Q: What surface of the target does the binder cover?

A: The target is thiamine diphosphokinase from Eubacteriales. The binder, a 90-residue minibinder, covers a patch of helices, strands and a loop, where hydrophobic side chains lie among acidic ones. All structures and effects on binding here are computed predictions, not measurements.

Q: These are the starting sequences.

Target: MSGLKVLIVTGGEISLPFIKEYLTGRDFDKIIAVDKGLEAVQALSLKPDYIIGDFDSVSKEVISYYKTLEGVQVVEYDPMKDATDTELAILAAMELEPEEIVILGATGTRADHMMSNVSLLYLPLRENIRTSLVDKHNKIYIINRDTVIYRNKLHGPYVSLLPFTEIVEGVTLKGFLYPLEDKTLTMGSSLCISNEVTEEKAEILIGAGILLVIEARD

Binder: GFEDFRELIEYLAKEGYSDEFLLKLALRYARRKADRISNEEISELLKAVFSNNEGVYLVMKGLLRRLVEQGRSKKEILEKLEEFFRKIKR

Structure prediction before any mutation:
Amino acid sequence: MSGLKVLIVTGGEISLPFIKEYLTGRDFDKIIAVDKGLEAVQALSLKPDYIIGDFDSVSKEVISYYKTLEGVQVVEYDPMKDATDTELAILAAMELEPEEIVILGATGTRADHMMSNVSLLYLPLRENIRTSLVDKHNKIYIINRDTVIYRNKLHGPYVSLLPFTEIVEGVTLKGFLYPLEDKTLTMGSSLCISNEVTEEKAEILIGAGILLVIEARD
Amino acid sequence: GFEDFRELIEYLAKEGYSDEFLLKLALRYARRKADRISNEEISELLKAVFSNNEGVYLVMKGLLRRLVEQGRSKKEILEKLEEFFRKIKR
């Protein structure tokens, strides 16, 4: 498994015990800290490769410390309206041509920030870069192609599928508690909420459109 | 041509000229070329300008990609790149 993996830690809600556990046994080649997410990176004694943001809510002492570290690139700028700091971090990560991007700190507390970050998953999807938002309870990603999910690698026992586009055609679920064959899902459907994987692996087939996938736990 | 200019930018970067000065030169060149300079060539100029600032390069290149995907004109792309750079603290 030789593809480059990028971790982004952004400034939303973060559970430090969760992140510590999550990173155990997971290797990332590059770490990008965004805004207040730098506080979590610092608390976990991680060395970021890039630090991006306006840092209005981060102490100057912390920023100054990281500016002294060899191998740390700090991109600090005045606030701007044209793009969020998380959006800029995703774009920068994509330029590293990674196989995978994992984003922590993108799902709380404000729903508008979370919904914006879910929408941003479209950017790496267009480049076929596997990208997920992860928190204590959720792993959130979008797919536009046939995908295999392995039971022993699930983030939680519930797998929910929602249309990300108005229409998603040819949805087939194999290896799930509630299977589907060649189904069309439309915006507003709750048909595929809280499904479960029952086999060693499960398959999600898509003819057209984009599905939002959430692997969840209480 | 383009290669000679890119090499000039790289040389000036090694001589210690500021990112601000180098970007102004690169954008002036790009503006004069208008639609005759490709987005790949703009990307190569950004790499040359920010050869000592990989983080800034990655963000600027990412922004270029975003603006191109949005269908922005070459003029607007160059304006937005310059505008963002002015916000970067050095």

How do they meet?

A: Binder helix 4 lies across target Y50, V75, L91 and E95, while helix 5 and the tail follow the target from E76 to D82. Each candidate makes swaps in the current lead, the best binder so far, and is compared with it.

Q: What does G62N do in helix 4?

A: Predicted affinity decreases sharply. Binder G62 only grazes target L91 and E95, and with asparagine the complex cannot be modelled reliably. Glycine probably lets the helices approach too closely for a side chain to fit.

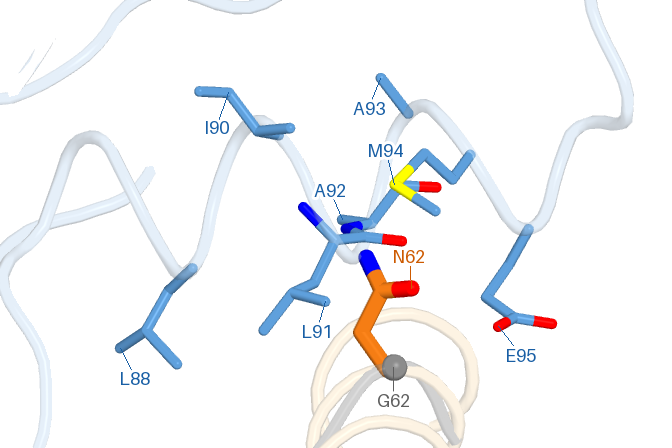
G62N laid onto the earlier pose near target L91 and E95, with the old residue gray, the new one orange and target residues blue. Here and below, any dashes link polar atoms that lie close in one sampled model; the discussion ignores those that don't recur across predictions.

Q: And L64A with E69Y, in the same helix?

A: This candidate outperforms in silico and becomes the current lead. Binder E69 sits near target E127, acid against acid, whereas tyrosine hydrogen-bonds to E127 and rests against target R126. Position 64 makes no lasting target contact either way. Relieving the repulsion is a plausible cause, though neither swap is tested alone.

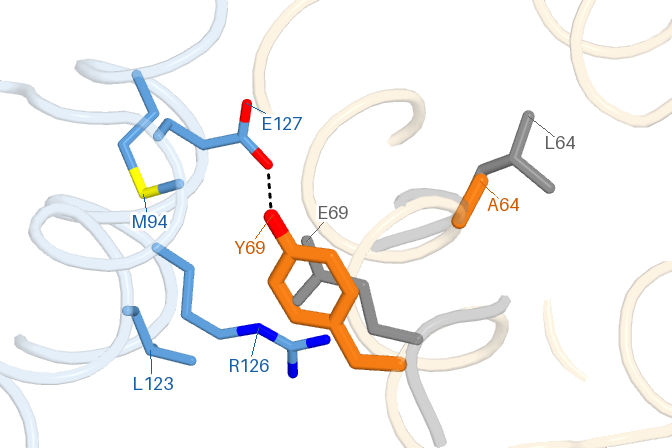
E69Y and L64A, shown with target L123, R126 and E127.

Q: What about E20S in helix 2?

A: Predicted affinity is essentially unchanged, so the swap is not kept. Neither side chain engages the target.

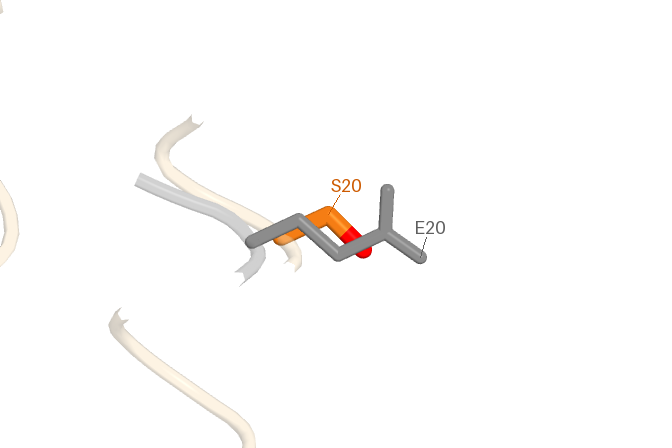
E20S, with no target residue near enough to draw.

Q: How does R66N in helix 4 fare?

A: Predicted affinity increases, and R66N joins L64A and E69Y in the current lead. Arginine forms a salt bridge with target E87 and a hydrogen bond to the target's D82 backbone. Asparagine gives these up, still touches target L91 and hydrogen-bonds to target R126, while binder Y69 switches its hydrogen bond from target E127 to Y122. A compact polar residue may suit this corner better, even at the cost of a salt bridge.

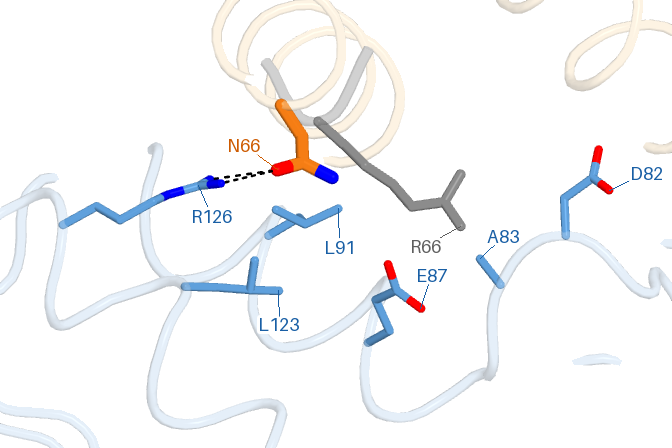
R66N among target D82, E87, L91 and R126.

Q: What about L58V with R65Q, both in helix 4?

A: The pair underperforms in silico and is dropped. Binder L58 nestles among target Y50, A92, E95 and L96, but the shorter valine reaches only A92 and L96. Neutral glutamine loses R65's salt bridges to target E95 and E127. Either loss could be responsible.

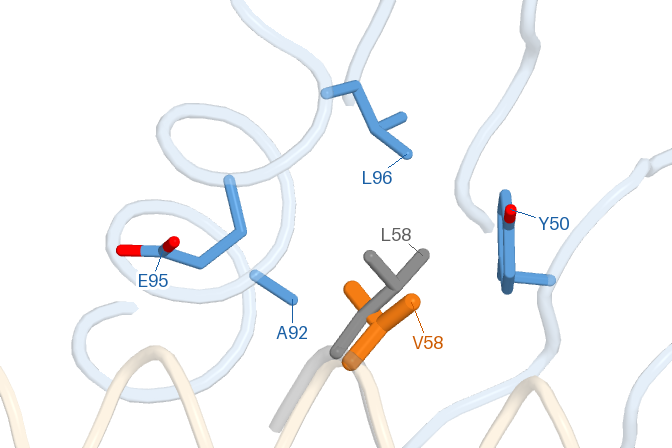
L58V beside target Y50, A92, E95 and L96.

Q: And N66Y with K89F, in the tail?

A: Predicted affinity decreases steeply, so both are discarded. Binder Y66 contacts target E87, L91 and L123 but loses the hydrogen bond to R126, and binder Y69 loses its bond to target Y122. Binder F89 keeps the backbone bond to target E76 but cannot form lysine's salt bridge with target D78. These lost polar interactions may outweigh what the rings add.

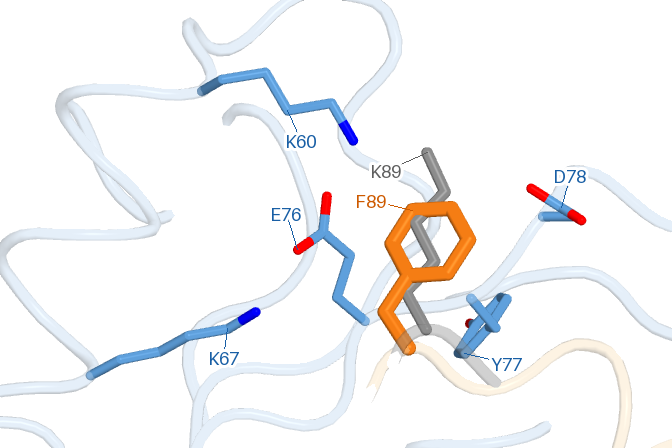
K89F alongside target E76, Y77 and D78.

Q: What happens with L63Y and N66R in helix 4?

A: The candidate performs about equally in silico and is not adopted. Binder L63 merely brushes target L91, whereas tyrosine reaches target M80 and hydrogen-bonds to D82. Arginine forms salt bridges with target D82 and E87, but the bonds to target R126 and Y122 disappear. Since arginine alone fares worse than asparagine here, Y63 may be compensating.

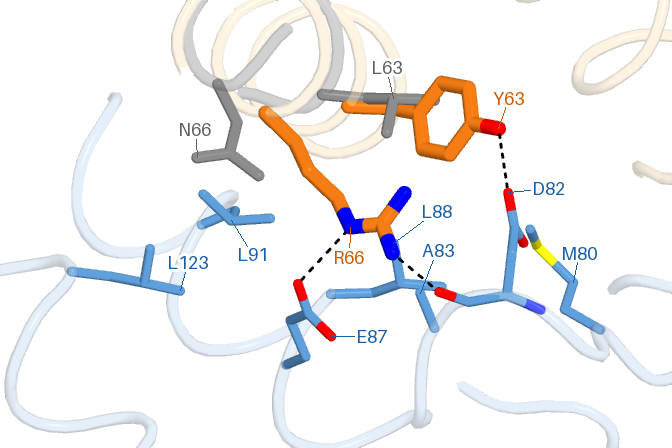
L63Y and N66R near target M80, D82, E87 and L91.

Q: How about L58H with K87E, in helix 5?

A: It underperforms in silico by a wide margin and is set aside. Histidine hydrogen-bonds to target Y50 but brings a polar ring against target A92 and L96. Glutamate keeps the backbone bond to target D78, yet loses contact with M80 and puts a negative charge beside that aspartate. Both look unfavorable, and their effects cannot be separated.

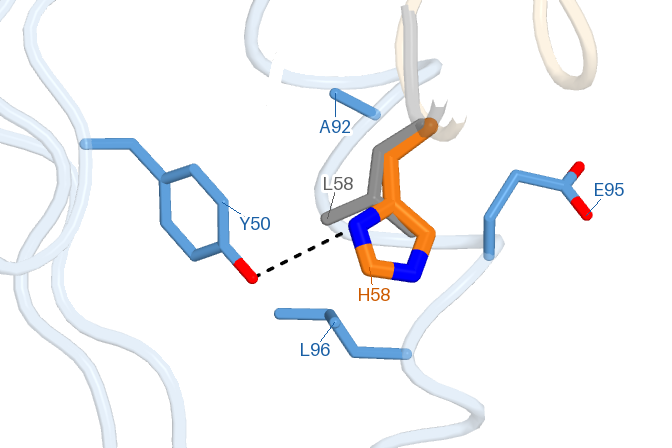
L58H with target Y50, A92, E95 and L96.

Q: What does L8M do in helix 1?

A: Predicted affinity holds level, and the current lead stands. Neither leucine nor methionine has a persistent target contact there.

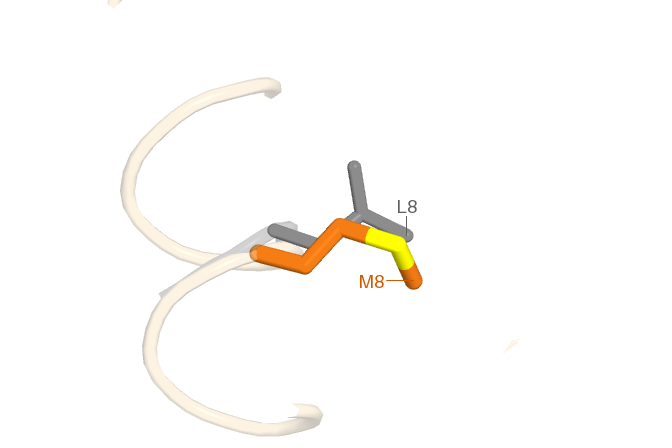
L8M, with no target residue within drawing range.

Q: And G55N in helix 4?

A: A large decrease in predicted affinity rules it out. Glycine skims target Y50, Q73 and V75. Asparagine presses against all three and hydrogen-bonds to the target backbone at I51 and Q73, but binder V59 loses touch with target V75. Despite the new bonds, the side chain may wedge the helix away from the strands.

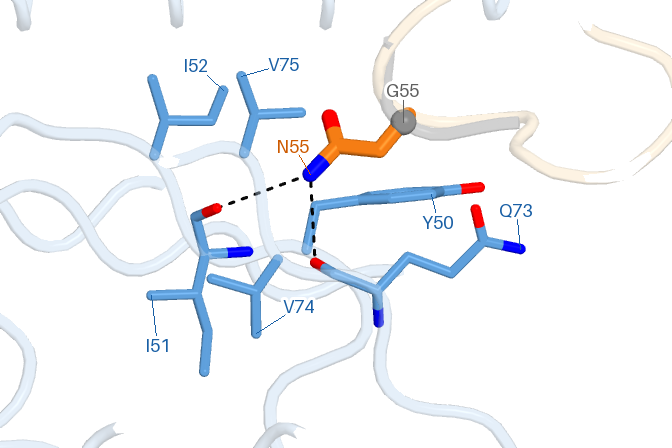
G55N against target Y50, I51, Q73 and V75.

Q: What about N52F, in the loop before helix 4?

A: It ties with the current lead in silico and is left out. Like the asparagine, the ring finds no regular partner on the target.

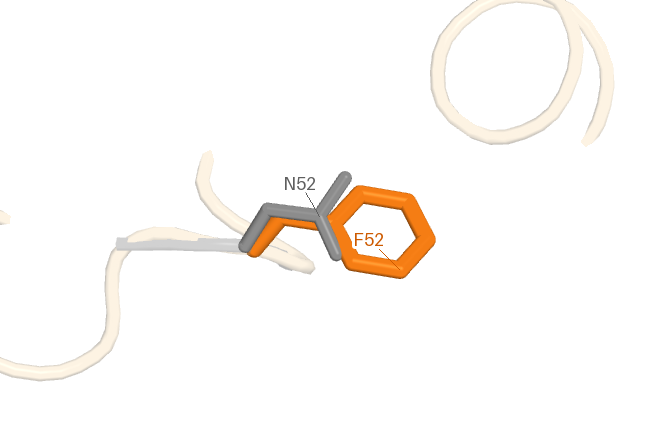
N52F, with no target residue close enough to show.

Q: And L63F with K87R?

A: There is no appreciable change in predicted affinity, so neither is retained. Phenylalanine only brushes target M80, D82 and L88. Arginine preserves lysine's backbone bond to target D78 and its contact with M80. Binder N66 trades target R126 for E87 as its hydrogen-bond partner, with no evident net cost.

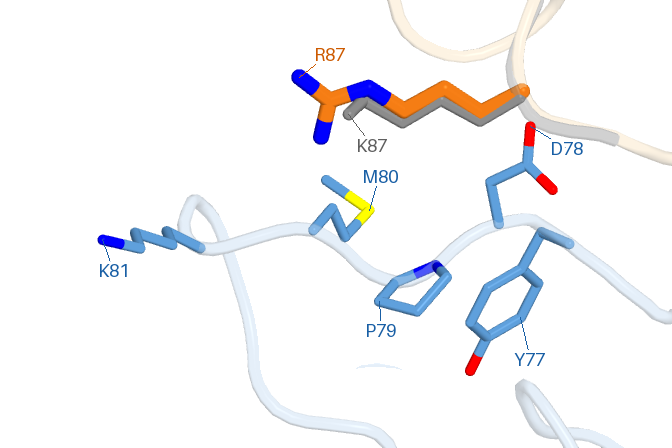
K87R next to target D78, P79 and M80.

Q: How do L63I and N66Y do together?

A: They underperform in silico and are not carried forward. Isoleucine gains contact with target L88 while binder V59 loses it. Tyrosine lies against target L91 and L123 without asparagine's bond to R126. Both candidates with Y66 fall behind, which casts suspicion on the ring, although it is never tested alone.

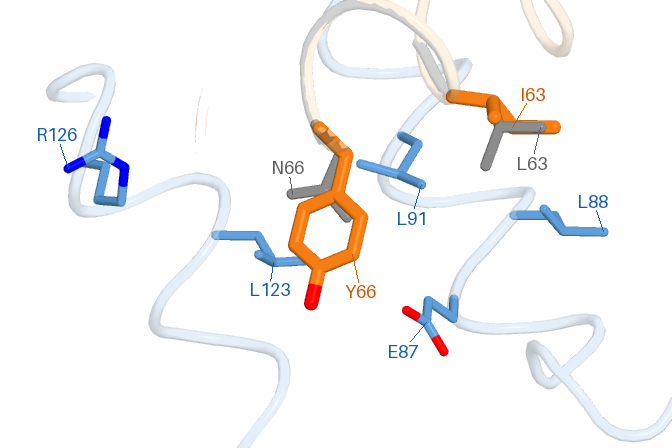
N66Y and L63I near target L88, L91, L123 and R126.

Q: What about V59K in helix 4?

A: Predicted affinity decreases drastically, and valine stays. It sits against target V75 and L88, while the lysine variant yields no trustworthy arrangement of the complex. A long, charged side chain probably cannot be buried in that hydrophobic spot.

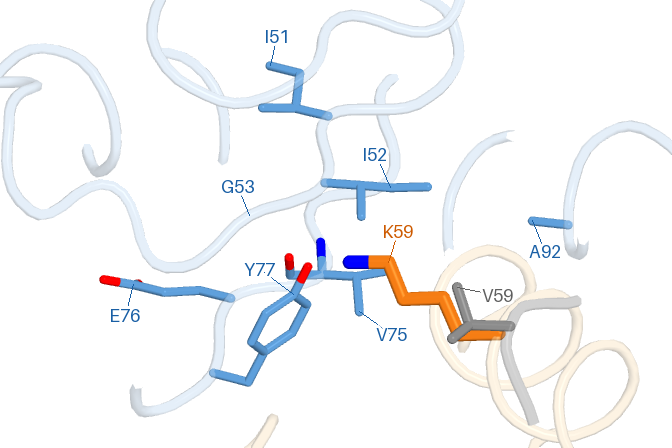
V59K laid onto the earlier pose near target I52, V75 and Y77.

Q: And K87L with K89R?

A: The pair roughly matches the current lead in silico and does not replace it. Binder L87 keeps the backbone bond to target D78 and the contact with M80, suggesting that a positive charge is dispensable there. Binder R89 keeps the D78 salt bridge and adds one to target E76, plus hydrogen bonds to the target backbone, without a net predicted gain.

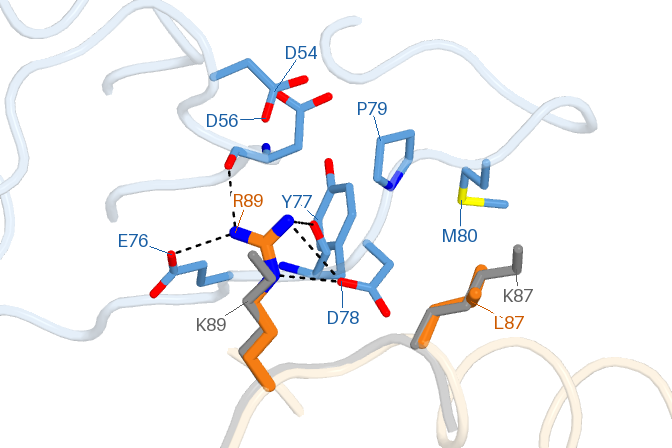
K87L and K89R beside target E76, Y77, D78 and M80.

Q: Which design is best overall?

A: The one carrying L64A, R66N and E69Y. It far outperforms the start in silico, with a confidently modelled interface.

Its sequence is: GFEDFRELIEYLAKEGYSDEFLLKLALRYARRKADRISNEEISELLKAVFSNNEGVYLVMKGLARNLVYQGRSKKEILEKLEEFFRKIKR

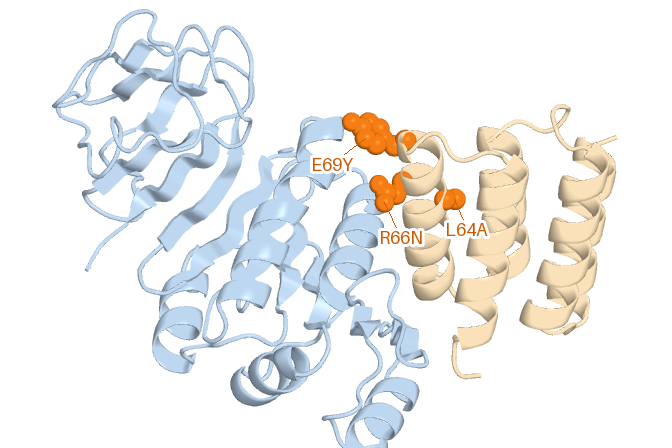
The final complex, with the target pale blue, the binder pale orange and side chains that differ from the start as orange spheres.

Q: What does this target want from a binder?

A: The predictions favor a close-fitting helix 4, with glycine at binder positions 55 and 62 and hydrophobic L58 and V59 against target A92, L96, V75 and L88. Binder F84, never varied, adds contact with target Y77, M80 and L88. Positive side chains at binder positions 61, 65 and 89 meet target E95, E127 and D78, while the backbone at 87 and 89 bonds to target D78 and E76. Near target R126, the favored pairing is compact, polar N66 with aromatic Y69.

Binder positions 8, 20 and 52 appear indifferent to the swaps tried, and 63 seems fairly tolerant. The predictions argue against asparagine at either glycine and charge at 59. Less firmly, since those swaps come in pairs, they disfavor a smaller or polar residue at 58, tyrosine at 66, loss of charge at 65 or 89, and acids facing the target's acids.